Designing a nanobody against a DUF2794 domain-containing protein

Target, a DUF2794 domain-containing protein: MSLSEDTDPSEQRAAARPAASNAQLSRVTFNRLELHRILNLYGRMVAEGEWRDYAIDFLRDRAVFSVFRRASEVPIYRIEKDPRLARKQGMYSVISATGLILRRGHELERVLLVIDRKLAVV

Starting nanobody, numbered sequentially along the chain: EVQLVESGGGLVQPGGSLRLSCAASGFTFEDYIMSWVRQAPGKGLEWIGRIFLAGITDYNPSLKSLVTISRDNSKNTLYLQMNSLRAEDTATYYCARHALTTPSMDYWGQGTTVTVSS

Here is the predicted structure of the unmutated complex.
Amino acid sequence: MSLSEDTDPSEQRAAARPAASNAQLSRVTFNRLELHRILNLYGRMVAEGEWRDYAIDFLRDRAVFSVFRRASEVPIYRIEKDPRLARKQGMYSVISATGLILRRGHELERVLLVIDRKLAVV
Amino acid sequence: EVQLVESGGGLVQPGGSLRLSCAASGFTFEDYIMSWVRQAPGKGLEWIGRIFLAGITDYNPSLKSLVTISRDNSKNTLYLQMNSLRAEDTATYYCARHALTTPSMDYWGQGTTVTVSS
Repeated sequence: MSLSEDTDPSEQRAAARPAASNAQLSRVTFNRLELHRILNLYGRMVAEGEWRDYAIDFLRDRAVFSVFRRASEVPIYRIEKDPRLARKQGMYSVISATGLILRRGHELERVLLVIDRKLAVV
Repeated sequence: EVQLVESGGGLVQPGGSLRLSCAASGFTFEDYIMSWVRQAPGKGLEWIGRIFLAGITDYNPSLKSLVTISRDNSKNTLYLQMNSLRAEDTATYYCARHALTTPSMDYWGQGTTVTVSS
């Protein structure tokens, strides 16, 4: 039981239940399989010395996995899931530090190849 | 409740090897990134490395050649293999679970003590 409901103070205590304002409970997440795929890629890239840190944000309109190369506030890549695009160019994307969409598509595994492909060359 | 219990510590001679274990319970072990961290007497915490869901590892560069982290998801157990031990490796060794959405560590074991006598 577990989702909670307030705007400011409900973020802190509410994200629980079923009911609350639908807008406040409606967050886009990565599911278990998506997280496994993203975190396994992240682990390989960290082991290669290319990536250092990450953060995950679950927002109302998208989920974002941000990747950092160094002790820096600016992500070098963002991996995004945006369900609003599921019936268009696809809900998954990889975005560069400059904001360039490197790849978008319907299948997370294929979209991730744009940055995973680098490991195969080494 | 989340529990992490380290074992396998003890006295070892310089140049020796030792394998530590961390028994996990109270959560779905296979879904979490896990770390080993150590603290030498009178010193701060030193991160040793972490292991991802499918077994990929990431090590502190200064320790990379001396340690191997592995996991057995069927036994809910995390391992730390240490080789070529030196007096400076004397420390309390902790296993820790990473939070789901950040690389921070949210649960820690009680630690197991390793002493390398010169």

Nothing here is measured: all structures and changes in binding are computed predictions.

1. Problem: The starting binder is the first reference, and has no reliable pose from which to read contacts. What do D31E in CDR1 and P103R in CDR3 do? Solution: Predicted binding is weaker, so neither substitution is kept. The mutant also lacks a reliable pose, leaving the cause unclear.

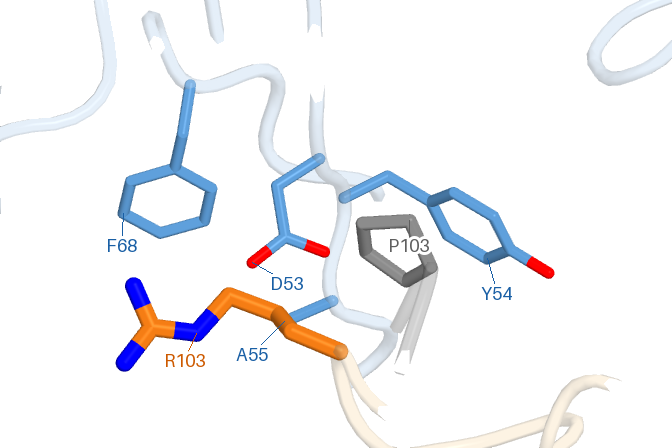
P103R near target Asp53, Tyr54, Ala55 and Phe68, with the old binder overlaid on the new pose, the old side chain gray, the new orange and target residues blue. Only one of the repeated predictions is pictured each time, with dashes for its possible hydrogen bonds; the text goes by what most predictions agree on, which may be fewer bonds.

2. Problem: Binder Asp58, in CDR2, has no defined contacts either. What comes of reversing its charge with D58K? Solution: The mutant is a better predicted binder and becomes the reference. It adopts a definite pose, with Lys58 forming a salt bridge to target Asp6 and resting against target Val46. Lysine's positive tip and long hydrocarbon stem plausibly suit these two partners.

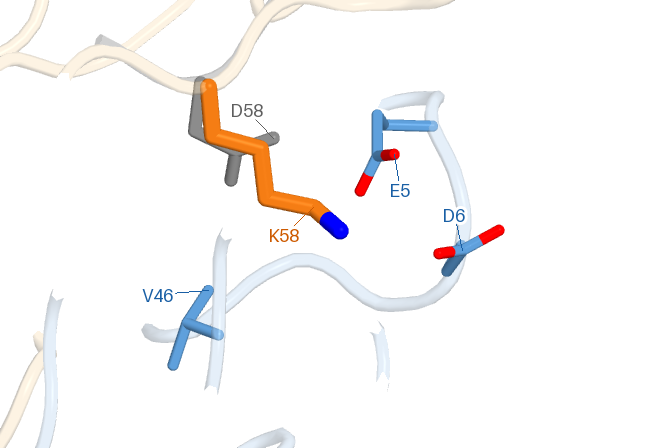
D58K near target Glu5, Asp6 and Val46, with the old binder overlaid on the new pose.

3. Problem: Binder Lys58 contacts target Asp6 and Val46, while Thr101 in CDR3 lies against target Pro18, Ile56 and Phe58, sharing a backbone hydrogen bond with Ile56. How do K58M and T101V fare? Solution: Predicted binding is much weaker, and the pose becomes uncertain. Losing the lysine's charge or the threonine's hydroxyl could be responsible.

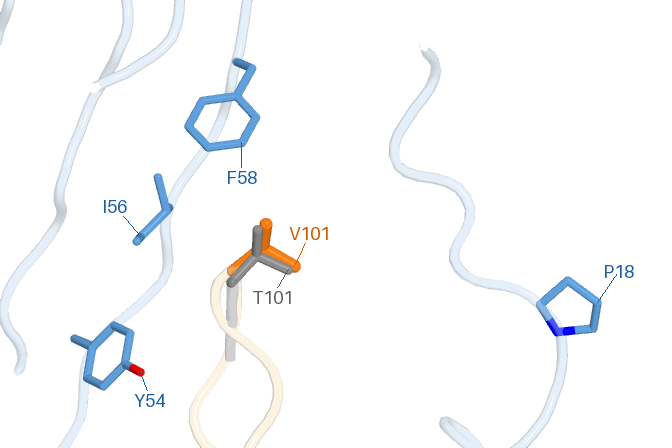
T101V with target Pro18, Tyr54, Ile56 and Phe58.

4. Problem: K58F replaces the same lysine, and L100W enlarges a CDR3 leucine that grazes target Tyr54 and Ile56. What do two aromatic rings do here? Solution: They give a far poorer predicted binder with no dependable pose. The salt bridge may be missed, or either ring may be too bulky.

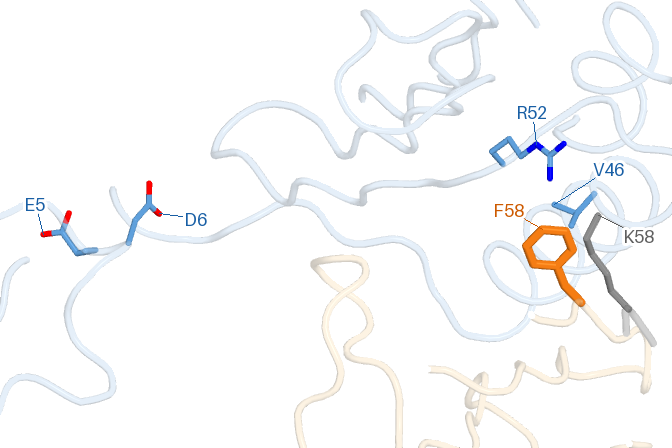
K58F with target Glu5, Asp6, Val46 and Arg52.

5. Problem: Binder Ile33 in CDR1 brushes target Tyr54, and His98 in CDR3 rests on target Pro9. What follows from I33V with H98V? Solution: Predicted binding weakens sharply, and the binder cannot be placed with confidence. The smaller valines may leave gaps at the interface or support the loops less well.

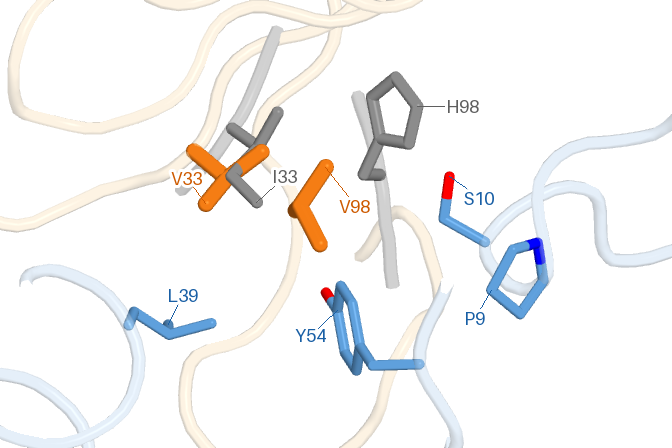
H98V and I33V with target Pro9, Ser10, Leu39 and Tyr54.

6. Problem: Binder Leu53 in CDR2 sits against His36 and Leu39 of the target helix. Binder Thr102 in CDR3 touches target Ala15 and makes a backbone hydrogen bond to target Tyr54. What about L53Y with T102M? Solution: This is a much poorer predicted binder, without a settled pose. Tyrosine may crowd the helix, or methionine may disturb CDR3.

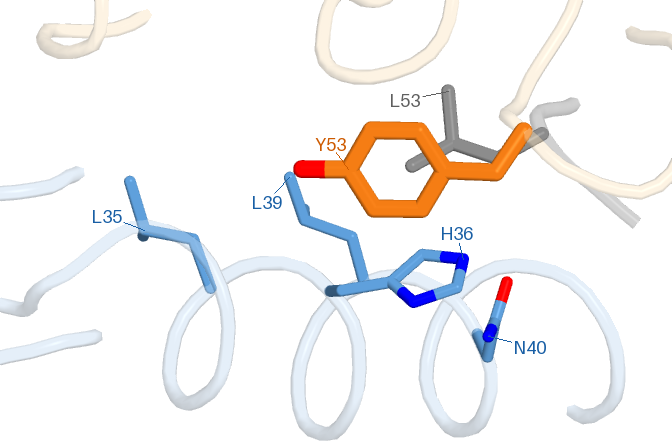
L53Y with target Leu35, His36, Leu39 and Asn40.

7. Problem: Binder Glu30 in CDR1 forms a salt bridge with target Arg32, and binder Leu100 grazes target Tyr54 and Ile56. How do E30D and L100I compare? Solution: Predicted binding is stronger, and both join the reference. Asp30 keeps the bridge, and Ile100 gains a backbone hydrogen bond to target Tyr54. Binder Thr102 loses its own bond to that tyrosine, binder Asp31 its packing on target His36, and binder Lys58 its salt bridge, so the contacts alone do not explain the gain.

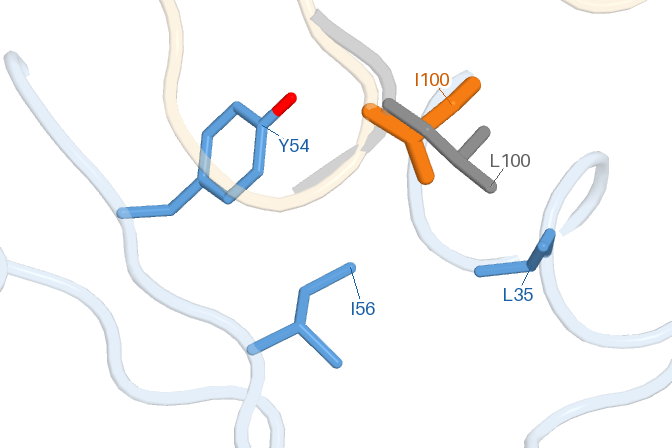
L100I with target Leu35, Tyr54 and Ile56.

8. Problem: Binder Ala54 in CDR2 makes a backbone hydrogen bond to target Asn40, and binder Thr102 now only skims target Ala16 and Tyr54. What do A54E and T102N bring? Solution: A better predicted binder results and becomes the reference. In a shifted pose, Glu54 lies against Asn40 and hydrogen-bonds to it, binder Ile100 reaches target Leu35, and Asn102 lightly touches target Arg13, Ala16 and Tyr54. The added packing may help, though neither substitution is tested alone.

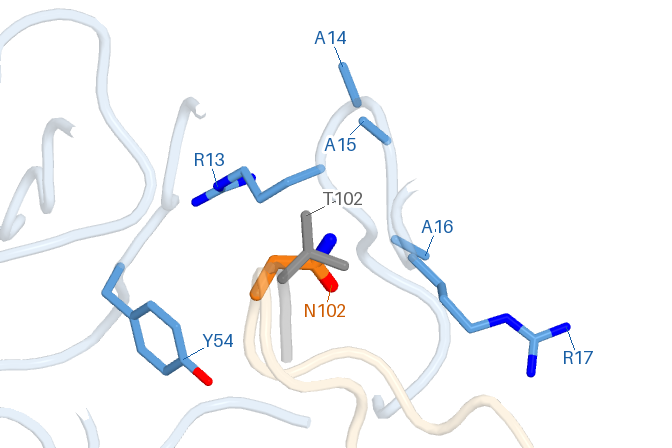
T102N with target Arg13 through Arg17 and Tyr54.

9. Problem: Binder Asp30 now just brushes target Arg32 and His36, while binder Leu53 still rests on target His36 and Leu39. What is the effect of D30K with L53E? Solution: Predicted binding is far weaker, with no trustworthy pose. Lysine may be repelled by Arg32, and glutamate's charge is probably costly to bury against Leu39.

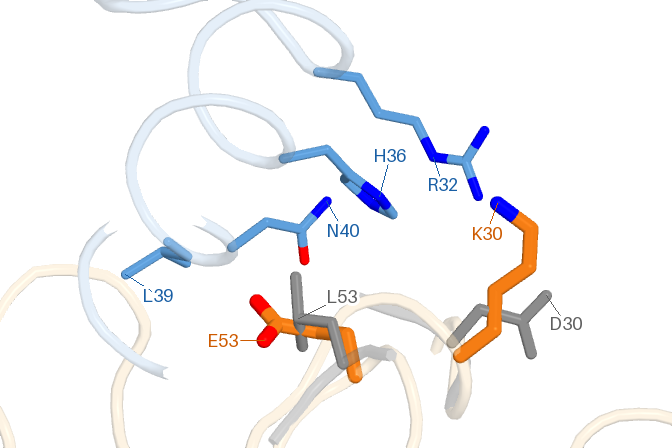
L53E and D30K overlaid on the reference pose, with target Arg32, His36, Leu39 and Asn40.

10. Problem: Binder Phe29 in CDR1 has no consistent target contact, and binder Pro103 lies on target Asp53 and Tyr54. How do F29I and P103L fare? Solution: Predicted binding strengthens, making this mutant the reference. The pose moves, Leu103 settles against target Tyr42 and Tyr54, and binder Glu54 and Asn102 gain backbone hydrogen bonds to target Asn40 and Tyr54, respectively. Leucine plausibly suits the two aromatic rings, although Ile29, still without a steady contact, could contribute indirectly.

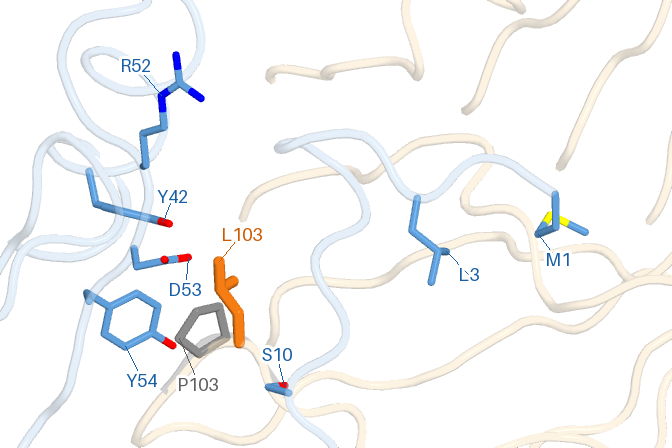
P103L with nearby target residues, including Tyr42, Arg52, Asp53 and Tyr54.

11. Problem: Binder Phe52 in CDR2 covers target Tyr42, Gly43 and Val46, while binder Glu54 contacts target Asn40 and forms a salt bridge with target Arg44. What happens with F52Y and E54S? Solution: The mutant is a far poorer predicted binder. Tyr52 keeps the same partners in an altered pose, but Ser54 retains only the backbone bond to Asn40, and binder Ile33 leaves Tyr42. Losing glutamate's bridge and packing is a likely cause, though the added tyrosine hydroxyl may also matter.

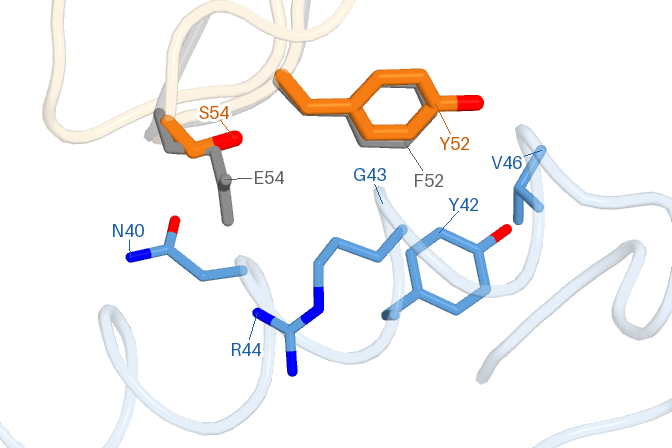
F52Y and E54S with target Asn40, Tyr42, Gly43, Arg44 and Val46.

12. Problem: F52L replaces that same ring on the target helix, and M105E changes a CDR3 residue with no lasting target contact. What results? Solution: Predicted binding is much weaker, and no clear pose emerges. Leucine may cover target Gly43 less well than a flat ring does, or the new charge may unsettle CDR3.

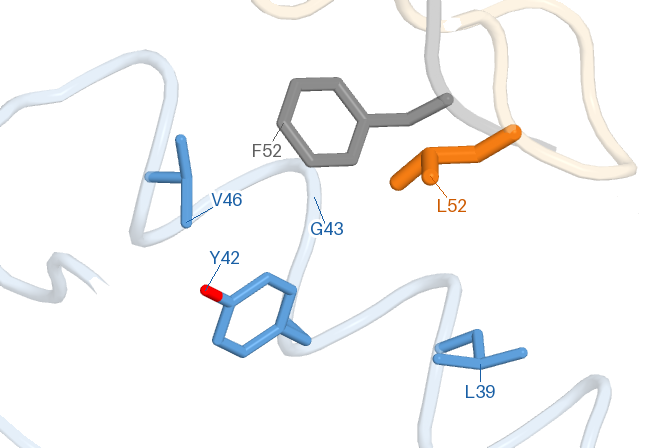
F52L with target Leu39, Tyr42, Gly43 and Val46.

13. Problem: Binder Asp30 skims target Arg32 and His36, and Ala99 in CDR3 makes a backbone hydrogen bond to target Tyr54. What do D30H and A99M do? Solution: Predicted binding is about the same, and the reference stands. As the pose adjusts, His30 leans on His36 and Met99 keeps the backbone bond, but binder Asn102 loses its bond to Tyr54. Gain and loss may cancel.

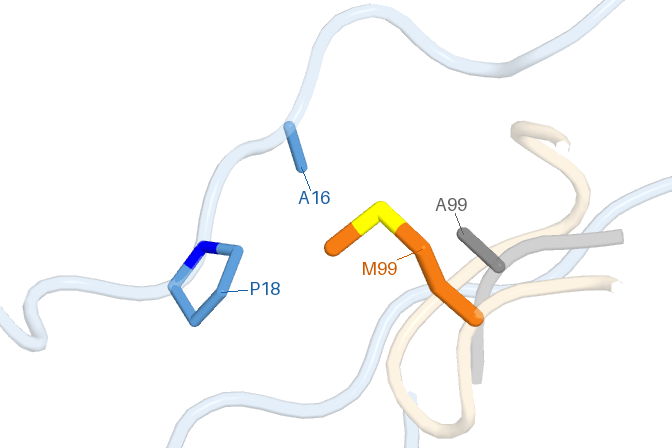
A99M with target Ala16 and Pro18.

14. Problem: Binder Ile33 touches target Tyr42, and binder Phe52 covers target Tyr42, Gly43 and Val46. How does I33V with F52H compare? Solution: It is a comparable predicted binder and is not adopted. His52 holds Tyr42 and Gly43, suggesting that another flat ring can serve. In the shifted pose, Val33 has no steady contact, binder Lys58 leaves Val46, and binder Glu54 loses its backbone bond. New framework contacts may compensate: binder Val37 and Leu45 meet target Ala14, and Leu45 also meets target Arg17.

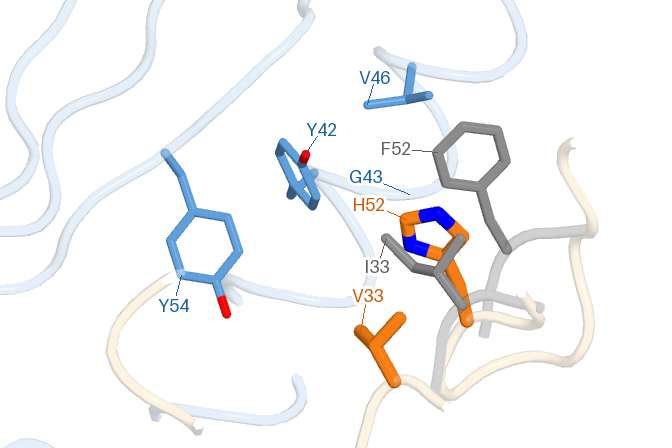
F52H and I33V with target Tyr42, Gly43, Val46 and Tyr54.

15. Problem: Binder Tyr59 in CDR2 makes no regular target contact, while binder Asn102 has a backbone hydrogen bond to target Tyr54. What follows from Y59H and N102M? Solution: The mutant is a poorer predicted binder. The pose changes, His59 gains no partner, and Met102 trades the hydrogen bond for packing against target Arg17, possibly an unfavorable exchange.

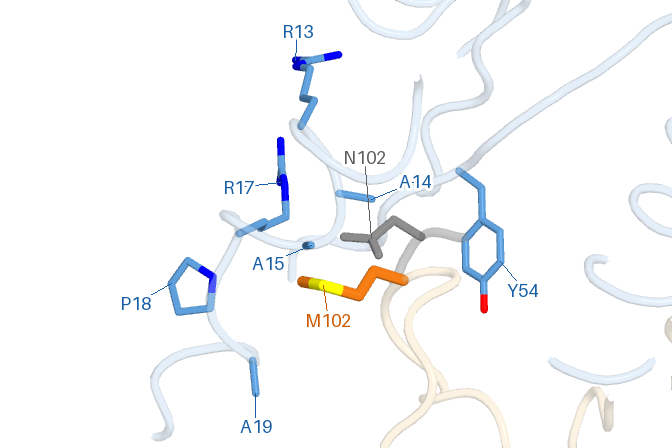
N102M with nearby target residues, including Arg13, Arg17, Pro18 and Tyr54.

16. Problem: Binder Leu103 lies against target Tyr42 and Tyr54. What does L103K do alone? Solution: Predicted binding becomes far weaker. The binder shifts, and Lys103 rests against target Asp53 in place of the tyrosines. This suggests that hydrophobic contact with the rings is worth more than placing a positive charge near the aspartate.

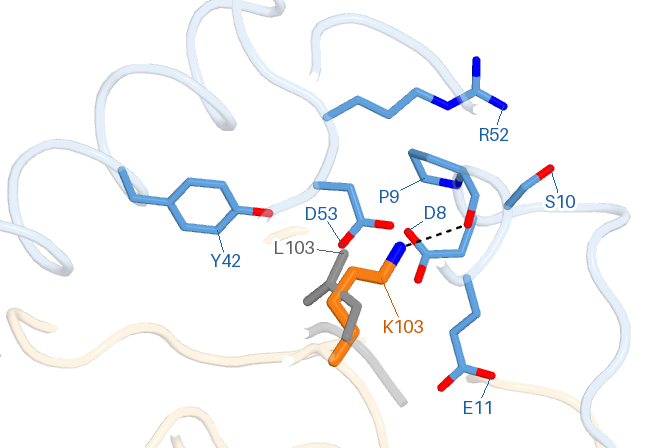
L103K with target Asp8 through Glu11, Tyr42, Arg52 and Asp53.

17. Problem: Binder Ile100 touches target Leu35 and makes a backbone hydrogen bond to target Tyr54. What is the effect of removing one carbon with I100V? Solution: Predicted binding is essentially unchanged, and the reference keeps isoleucine. Val100 preserves both contacts despite a shift in pose, so the extra carbon appears dispensable.

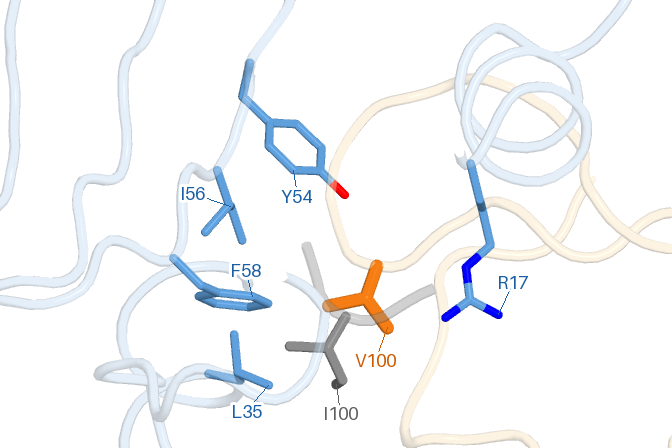
I100V with target Arg17, Leu35, Tyr54, Ile56 and Phe58.

18. Problem: The binder's Ile56, in CDR2, leans on target Arg44, and its Asn102 bonds to target Tyr54. How do I56G and N102Q fare? Solution: They make a much poorer predicted binder whose pose is uncertain. Glycine removes a packing side chain and may loosen CDR2, while the longer glutamine may fit CDR3 less well.

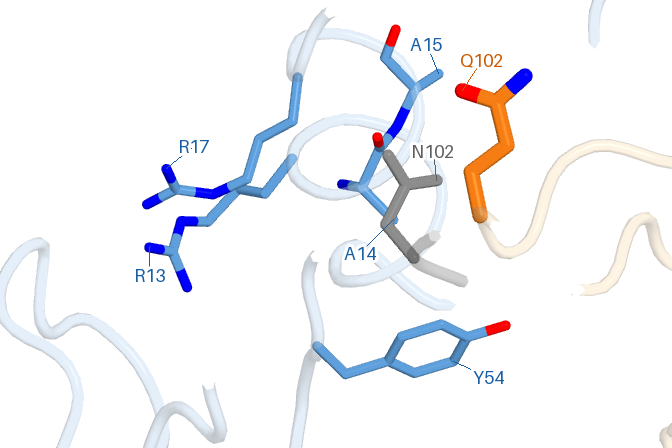
N102Q with target Arg13, Ala14, Ala15, Arg17 and Tyr54.

19. Problem: Binder Phe52 covers target Tyr42, Gly43 and Val46. What does F52Q do by itself? Solution: Predicted binding is far weaker, with no reliable pose. A flexible polar side chain probably cannot replace a flat ring over the surface that Gly43 leaves open.

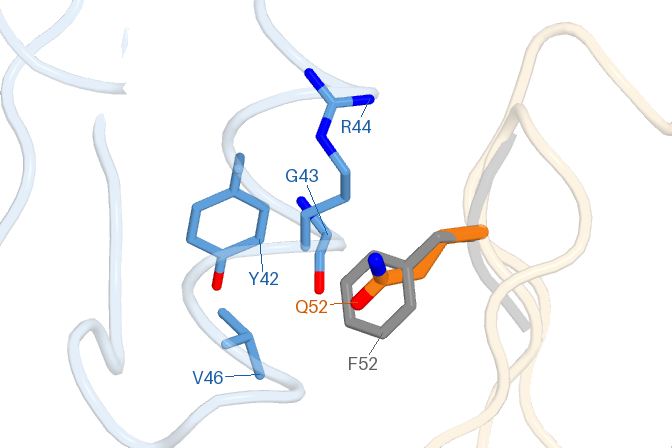
F52Q overlaid on the reference pose, with target Tyr42, Gly43, Arg44 and Val46.

The best design is mutant 10, which carries F29I, E30D, A54E, D58K, L100I, T102N and P103L. It is a far better predicted binder than the start and has a confidently modelled interface.

Its sequence: EVQLVESGGGLVQPGGSLRLSCAASGFTIDDYIMSWVRQAPGKGLEWIGRIFLEGITKYNPSLKSLVTISRDNSKNTLYLQMNSLRAEDTATYYCARHAITNLSMDYWGQGTTVTVSS

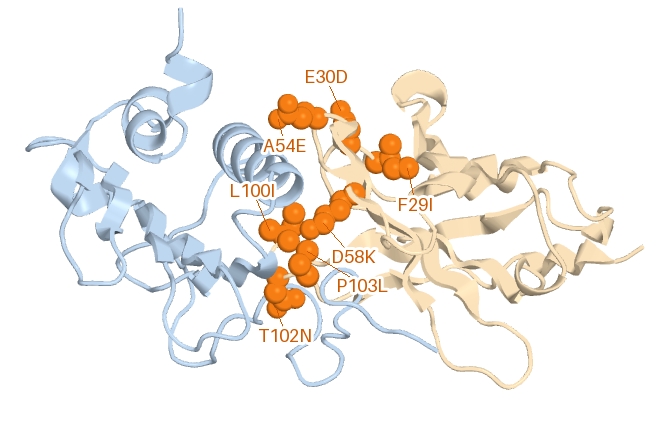
The whole final complex, with the target pale blue, the binder pale orange and side chains that differ from the start as orange spheres.

The predictions favor a binder that covers the target helix with CDR1 and CDR2. They favor a flat ring at binder position 52 over target Tyr42 and Gly43, leucine at 53 against target His36 and Leu39, and glutamate at 54 reaching target Asn40 and Arg44. Around these, binder Asp31 pairs with target Arg32 and His36, while binder Ile33, Ile56 and Lys58 rest on target Tyr42, Arg44 and Val46, respectively.

In CDR3, they favor backbone hydrogen bonds from binder positions 99, 100 and 102 to target Tyr54, and from Thr101 to target Ile56 on the strand. Isoleucine or valine suits binder position 100 beside target Leu35, and leucine suits 103 against the two target tyrosines.

The clearest things to avoid are glutamine at binder position 52 and lysine at 103, each tested alone. Replacing binder Leu53 or Lys58, shortening Glu54 and putting longer side chains at 102 also accompany weaker predicted binding, but that evidence comes from paired substitutions and is less certain.